A tryptophan sits on one of the target's β-strands, sharing a stretch of surface with histidines, phenylalanines, valines and a leucine. The target is adenosylmethionine decarboxylase from Pseudomonadota, an enzyme of polyamine synthesis, and the design facing it is a helical minibinder of 65 residues.

Target sequence: MHGVHLTADLSGCRDPANLLRDGAALAALCEQSARDAGLRVVARQFHAFAPDGDGGHTGVLLLAESHLAVHTWPELRAVTLDVFVCNRASDNTAKAQALLDALVARFEAARVARQRLQRALVP

Starting binder: NNSHLSGAERAEAEERERLKQELLQIIFQEEMQEAYHMRHGPSEAGEARYASLREEYVAVAAKLQ

Here is the predicted structure of the unmutated complex.
């Protein structure tokens, strides 16, 4: 019945692995990080807004009981990460936090703003 | 023959796969709308579209239980 929404807004990214522009590398990182955190990857879809990654990317990774959304803005050296978890059958919050932390580390951001929103869908 | 039970099990598996693809599409469209809002600012049409997609997400996710 309860959901959790974890966010990280990154700015001033050094981005040594060029993840802001390289959509294939970004997607591969997201998938591997999810698996390393113990989350099962069901499906993915990533979109490039411009050739060569210059316009950044929007990507979604569908997980067994959650999903990850990522948005990159190379021109702003910025990234937003969102992990949405449903904890109906088991508590996936720790795994989702581990996923988020692993991704945040790879961008080497100067500033990271985080939020955690508790979603309780009580009728 | 096992067509009786196999047909029902296959139909359930096909429906679950269809729902997963539908869920992925809904989530992706929500995120594309969010990306548009971040680049161009929100609009009434965009906010309505986002709200509708969120309602669809809840309905499809409930079926995938």
């Amino acid at each position: 019945m309860h959901g959790v929404h974890l966010t990280a807004d990154l700015s001033g990214c050094r981005d040594p692995a060029n993840l802001l522009r390289d959509g294939a590398a970004l997607a591969a990182l997201c998938e591997q990080s999810a698996r390393d955190a113990g989350l099962r990857v069901v499906a993915r879809q990533f979109h490039a807004f411009a050739p060569d990654g210059d316009g950044g990317h929007t990507g979604v990774l569908l997980l067994a009981e959650s999903h990850l959304a990522v948005h990159t803005w190379p021109e702003l050296r910025a990234v937003t990460l969102d992990v949405f978890v449903c904890n109906r059958a088991s508590d996936n919050t720790a795994k989702a936090q581990a996923l988020l932390d692993a991704l945040v580390a790879r961008f080497e951001a100067a500033r990271v703003a985080r939020q955690r929103l508790q979603r309780a869908l009580v009728p | 023959n096992n067509s009786h039970l196999s047909g029902a099990e296959r139909a359930e598996a096909e429906e679950r796969e269809r729902l997963k693809q539908e869920l992925l599409q809904i989530i992706f469209q929500e995120e594309m709308q969010e990306a548009y809002h971040m680049r161009h600012g929100p609009s009434e049409a965009g906010e309505a579209r986002y709200a509708s997609l969120r309602e669809e997400y809840v309905a499809v996710a409930a079926k995938l239980q």

Every structure and binding effect here is a computed estimate that only experiments could confirm. Each variant makes one or more swaps in the best binder so far, the incumbent, and is compared with it.

## Variant 1: position 32

This variant has serine in place of Met32, which lies on the binder's first helix against the target's His47, Phe49 and Thr58. With this swap, predicted affinity falls. No reliable bound structure emerges, but serine is probably too short and polar to cover that aromatic patch.

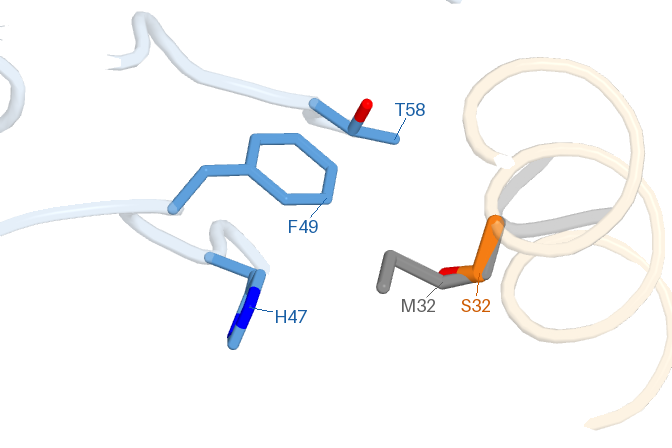
Serine (orange) in place of Met32 (gray), with the target's His47, Phe49 and Thr58 in blue. The close-ups each come from a single predicted structure, whose polar contacts are dashed; only those that persist from model to model count as bonds in the text.

## Variant 2: positions 20, 32 and 65

Leucine goes in place of Lys20, glutamine in place of Met32 and serine in place of Gln65. Met32 covers the aromatic patch, while Lys20 grazes the target's Val42 and Leu62, and the terminal Gln65 its Arg88. Carrying these swaps, the binder forms a weaker predicted interaction than the incumbent. Its placement is uncertain, though losing methionine may again contribute.

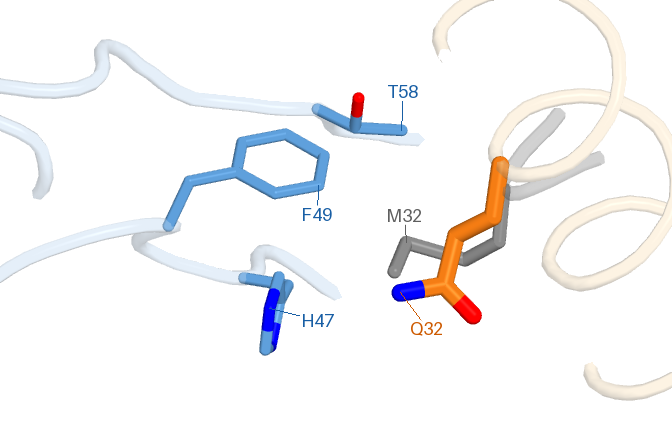
Glutamine in place of Met32, beside the target's His47, Phe49 and Thr58.

## Variant 3: position 24

Next is valine in place of Leu24, a first-helix residue resting on the target's Arg44, Gln45, Val60 and Leu62. The binder is predicted to underperform the incumbent. Valine meets the target's Ala43, Arg44 and Leu62 but misses Gln45 and Val60, suggesting that leucine's extra reach matters.

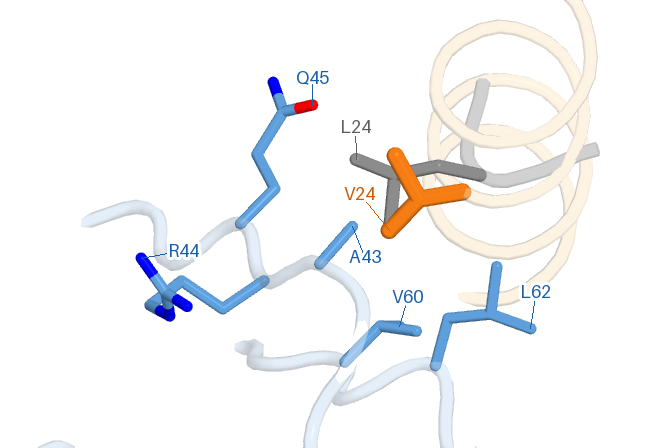
Valine in place of Leu24, with the target's Ala43, Arg44, Gln45, Val60 and Leu62.

## Variant 4: positions 25, 27 and 38

Consider leucine in place of Gln25, methionine in place of Ile27 and tyrosine in place of Met38, all on the first helix. Gln25 brushes the target's Gln45, Ile27 sits against its Val60 and His67, and Met38 leans on its Trp73. Computed affinity is greatly lowered. Without a dependable structure, the loss cannot be traced to any one swap.

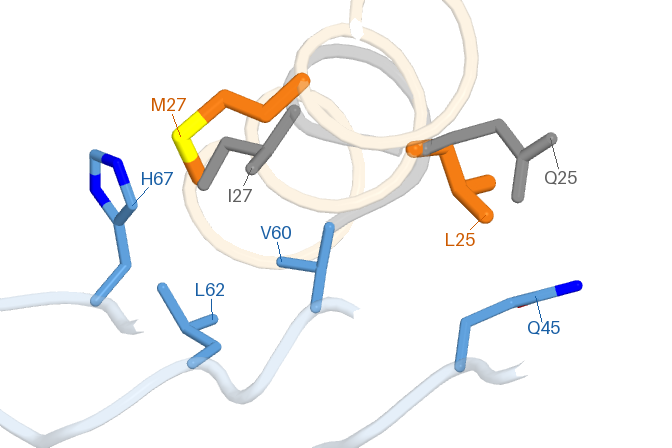
Methionine in place of Ile27 and leucine in place of Gln25, near the target's Gln45, Val60 and His67.

## Variant 5: positions 20, 24 and 35

Here glutamate stands in place of Lys20, glutamine in place of Leu24 and leucine in place of Ala35. Lys20 and Leu24 lie by the target's Leu62, and Ala35 skims its Phe49, Thr58 and His71. The modelled interaction suffers badly, and the binder's position is unresolved. Putting a polar group where leucine covered nonpolar surface is one possible cause.

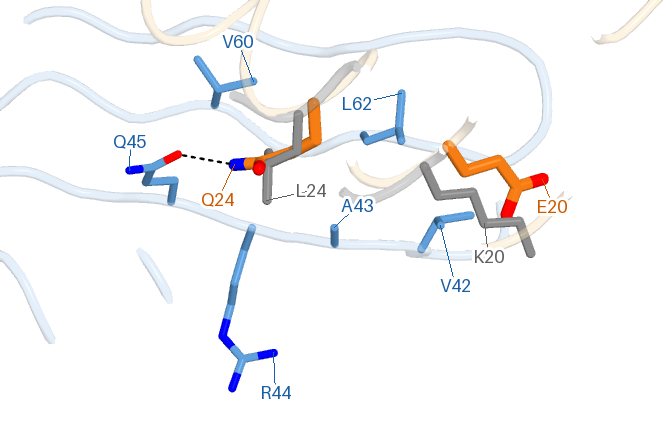
Glutamine in place of Leu24 and glutamate in place of Lys20, near the target's Val42, Val60 and Leu62.

## Variant 6: position 28

Tyrosine goes in place of Phe28, whose ring extends from the first helix onto the target's Gln45, His47 and Val60. Predicted affinity stays about where it was, and the incumbent remains. Tyrosine keeps the same partners, so the ring appears to do the work while the hydroxyl adds little.

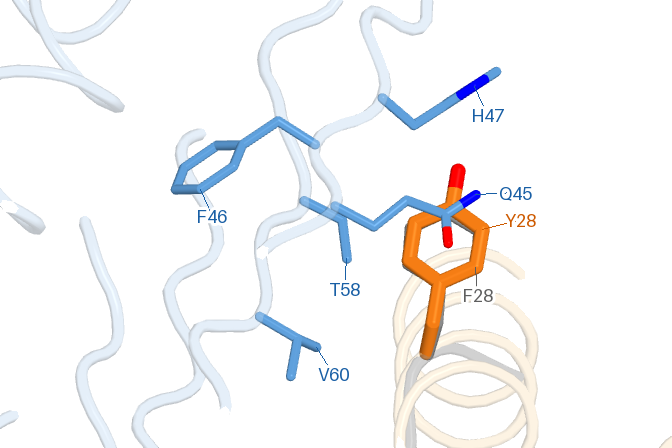
Tyrosine in place of Phe28, with the target's Gln45, His47 and Val60.

## Variant 7: position 20

This variant has asparagine in place of Lys20, which only just reaches the target's Val42 and Leu62 from the first helix. Carrying it, the binder forms a stronger predicted interaction and becomes the incumbent. Asparagine settles against both residues, perhaps because a short, neutral side chain suits this nonpolar spot better than a long, charged one.

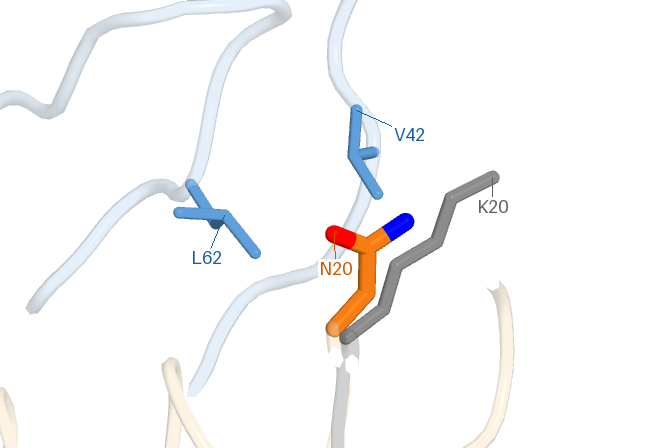
Asparagine in place of Lys20, beside the target's Val42 and Leu62.

## Variant 8: position 28

Now comes valine in place of Phe28, which in the new incumbent touches the target's Gln45, Phe46, His47 and Val60. The binder is expected to underperform the incumbent. Valine retains only Gln45 and Val60 as partners. Since tyrosine is tolerated, the position seems to need the breadth of a ring.

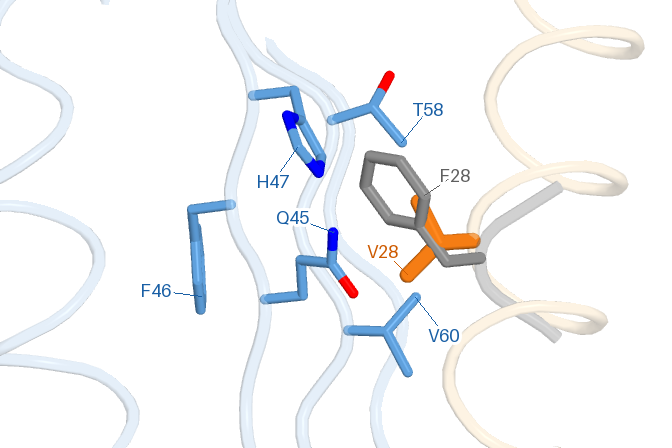
Valine in place of Phe28, with the target's Gln45, Phe46, His47 and Val60.

## Variant 9: positions 20, 24 and 39

Take valine in place of Asn20, asparagine in place of Leu24 and histidine in place of Arg39. Asn20 and Leu24 share the target's Leu62, while Arg39, late in the first helix, hydrogen-bonds to the backbone of the target's Gly55. Predicted affinity is sharply lowered. Val20 makes only glancing contact, Asn24 keeps just the target's Ala43 and Leu62, and His39 trades the hydrogen bond for contact with the target's Trp73. Any of these losses could contribute.

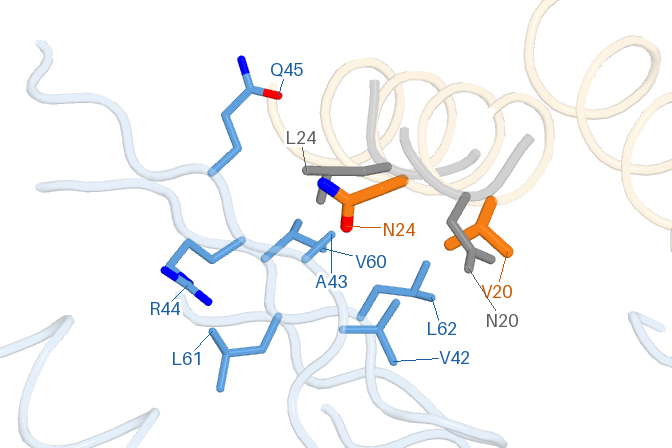
Asparagine in place of Leu24 and valine in place of Asn20, near the target's Val42, Ala43 and Leu62.

## Variant 10: positions 24, 25 and 38

Serine goes in place of Leu24, asparagine in place of Gln25 and phenylalanine in place of Met38. Leu24 spans the target's Ala43 to Gln45, Val60 and Leu62, Gln25 grazes its Gln45, and Met38 meets its Trp73. The computed interaction suffers. Asn25 and Phe38 preserve the old contacts, but Ser24 reaches only the target's Leu62, making it the likeliest cause.

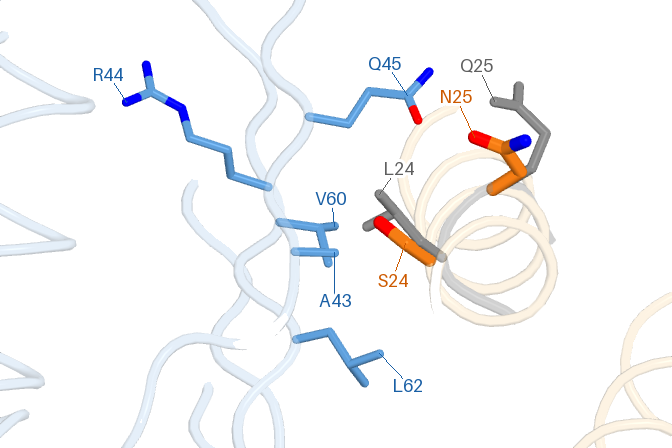
Serine in place of Leu24 and asparagine in place of Gln25, near the target's Gln45, Val60 and Leu62.

## Variant 11: position 57

On the second helix, glutamate goes in place of Tyr57, which has no lasting contact with the target. With this swap, predicted affinity rises, and Glu57 is carried forward. It lightly touches the target's His67. Elsewhere, the binder's Leu23 now meets the target's Leu62, its Arg54 lies near the like-charged target Arg119, and its Glu31 loses packing against the target's His71. Glutamate might offset nearby positive charge, but these mixed changes offer no clear explanation.

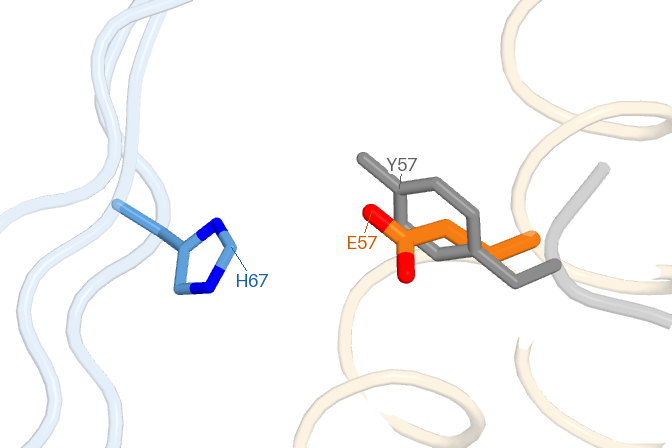
Glutamate in place of Tyr57, near the target's His67.

## Variant 12: positions 21, 28 and 39

This variant has phenylalanine in place of Gln21, glutamine in place of Phe28 and glycine in place of Arg39. Gln21 brushes the target's Ala43, and Phe28 covers its Gln45 to His47 and Val60. Arg39 now rests on the target's Trp73 and forms a salt bridge with its Glu75. The predicted interaction is far weaker than the incumbent's. No trustworthy structure results, but removing both the ring and the salt bridge is plausibly costly.

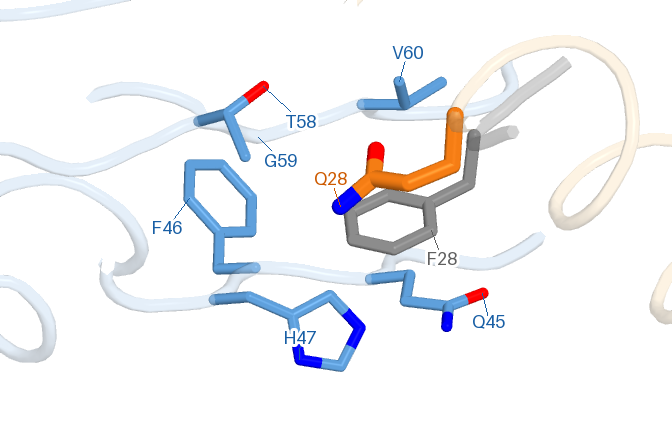
Glutamine in place of Phe28, with the target's Gln45, Phe46, His47 and Val60.

## Variant 13: position 42

Next is valine in place of the binder's Pro42, a loop residue with no regular partner on the target. The binder is predicted to perform like the incumbent, so the swap is not kept. Valine finds no partner either, which probably explains the indifference.

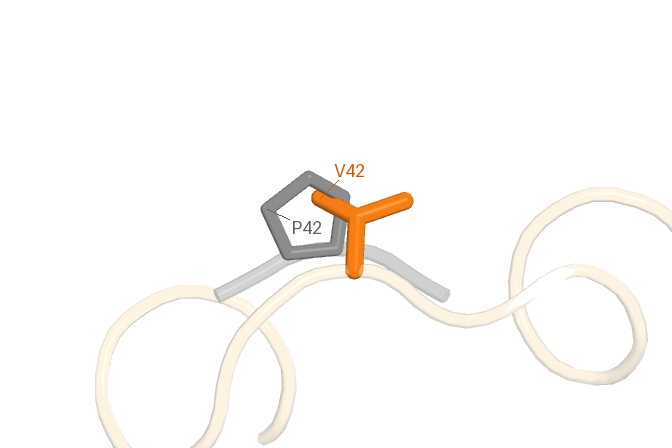
Valine in place of the binder's Pro42, with no target residue close enough to show.

## Variant 14: positions 23, 31 and 65

Consider phenylalanine in place of Leu23, methionine in place of Glu31 and asparagine in place of Gln65. Leu23 touches the target's Leu62, and Gln65 its Arg88. Glu31, on the first helix, lies over the target's Val60 and Ala69 and hydrogen-bonds to its His71. Expected affinity is much lower. Phe23 keeps its partner, while Asn65 merely skims the target's Met1, Cys86 and Arg88. Met31 fills glutamate's site without the hydrogen bond, a plausible cause that this variant does not isolate.

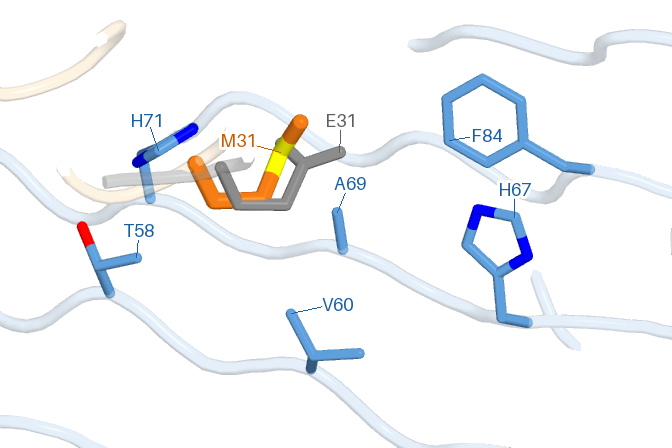
Methionine in place of Glu31, with the target's Val60, Ala69 and His71.

## Variant 15: position 65

Glutamate goes in place of Gln65, which lies against Arg88 in a target loop. The modelled interaction is essentially unaffected, and glutamine stays. Glutamate keeps the contact and adds a salt bridge, but at a chain end, mobility and competition from water may cancel the gain.

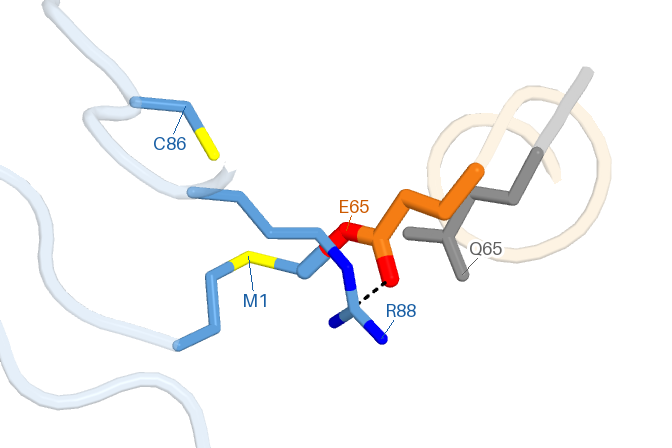
Glutamate in place of Gln65, near the target's Met1, Cys86 and Arg88.

## Variant 16: positions 24, 31 and 39

Here alanine stands in place of Leu24, tryptophan in place of Glu31 and glutamate in place of Arg39. The old residues engage the target around Leu62, His71 and Glu75, respectively. With these swaps, predicted affinity falls steeply, and the bound arrangement is unclear. Lost packing, crowding by tryptophan and charge repulsion could all play a part.

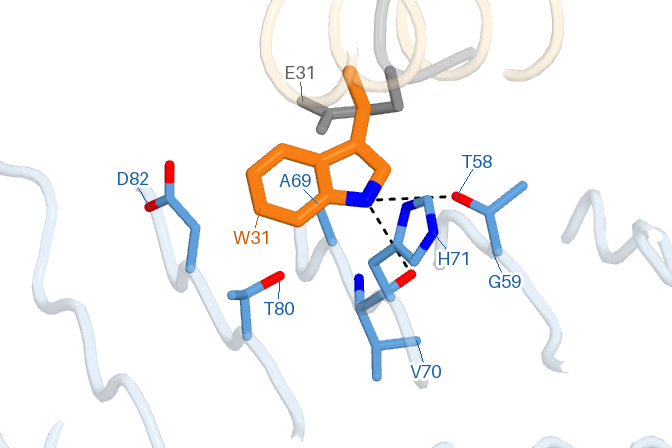
Tryptophan in place of Glu31, near the target's Thr58, Ala69 and His71.

## Variant 17: positions 28, 31 and 65

Serine goes in place of Phe28, leucine in place of Glu31 and asparagine in place of Gln65, residues that meet the target around His47, His71 and Arg88, respectively. Carrying these swaps, the binder forms a much weaker computed interaction. Ser28 hardly reaches the target, and Leu31 touches the target's His71 but cannot hydrogen-bond to it. The binder's Met32 and Arg39 also slip off the target's Thr58 and Trp73. New hydrogen bonds, from the binder's Glu34 and Asn65 to the target's His71 and Arg88, apparently cannot compensate.

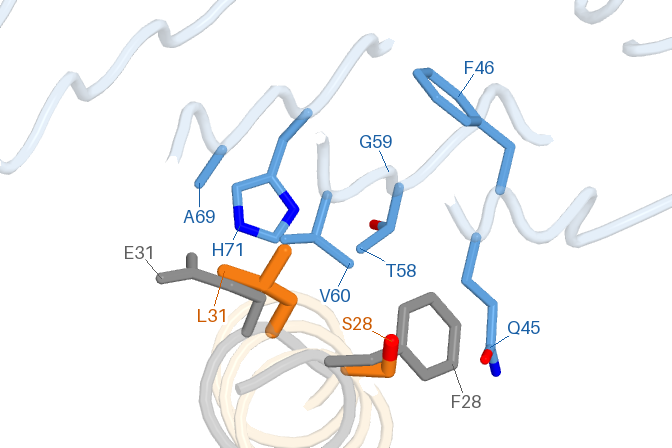
Leucine in place of Glu31 and serine in place of Phe28, near the target's Gln45, Val60 and His71.

## Variant 18: positions 33, 36 and 56

This variant has isoleucine in place of Gln33 and aspartate in place of Tyr36 on the first helix, and glutamine in place of Glu56 on the second. None of the old residues consistently touches the target. The binder is predicted to outperform the incumbent, and all three swaps are kept. The new residues also lack steady contacts, so the interface does not explain the gain. An effect on the binder's own fold is possible.

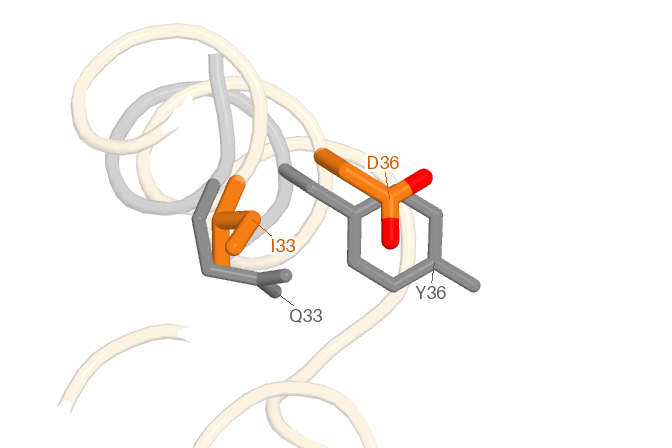
Isoleucine in place of Gln33 and aspartate in place of Tyr36, with no target residue close enough to show.

## Variant 19: position 24

Take glutamine in place of Leu24, which nestles among the target's Ala43, Arg44, Gln45, Val60 and Leu62. Relative to the incumbent, predicted affinity is greatly lowered. Glutamine still touches Ala43, Arg44 and Leu62 and hydrogen-bonds to the target backbone at Val60 and Leu62, while the binder's Phe28 picks up the target's Phe46. These gains presumably fail to repay the lost nonpolar packing and the cost of stripping water from an amide.

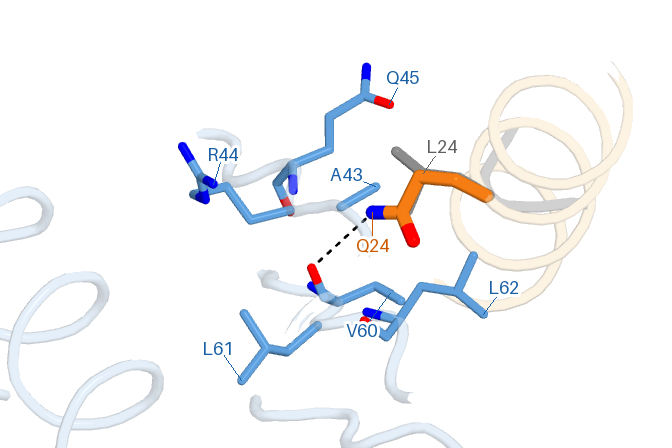
Glutamine in place of Leu24, with the target's Ala43, Arg44, Gln45, Val60 and Leu62.

## What this target wants

The best design is variant 18, which is predicted to bind far better than the start. It carries Asn20, Ile33, Asp36, Gln56 and Glu57.

Final binder: NNSHLSGAERAEAEERERLNQELLQIIFQEEMIEADHMRHGPSEAGEARYASLREQEVAVAAKLQ

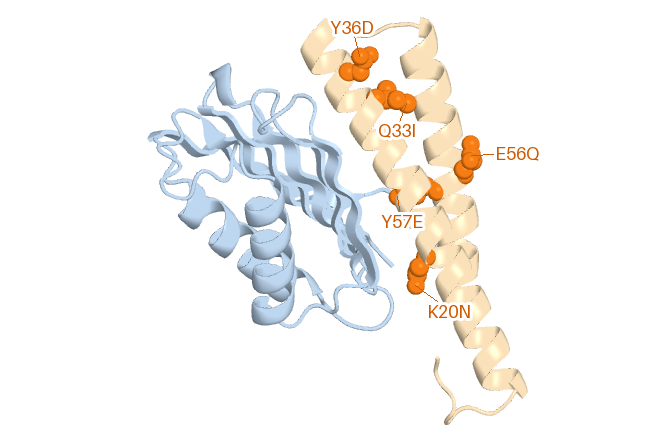
The final complex, with the target in pale blue, the binder in pale orange and side chains that differ from the start as orange spheres.

The predictions favor a helix laid across the target's strands, anchored by binder positions 24, 28 and 32. They prefer leucine at 24, reaching the target's Val60 and Leu62, an aromatic ring at 28 over its Gln45 and His47, and methionine at 32 against its Phe49 and Thr58. At binder position 20, asparagine does better than lysine.

Glutamate at 31 also looks valuable for its hydrogen bond to the target's His71, although it changes only alongside other residues. The same caution applies to the binder's Ile27, and to its Met38 and Arg39 beside the target's Trp73. Away from the core contacts, the predictions favor glutamate at 57 and the combined swaps at 33, 36 and 56, for reasons that remain unclear.

What they disfavor is shrinking the anchors or exchanging them for polar residues such as serine or glutamine. Extra polar contacts are no guarantee of stronger predicted binding: a salt bridge at 65 changes little, and hydrogen bonds at 24 do not make up for a well-fitted leucine.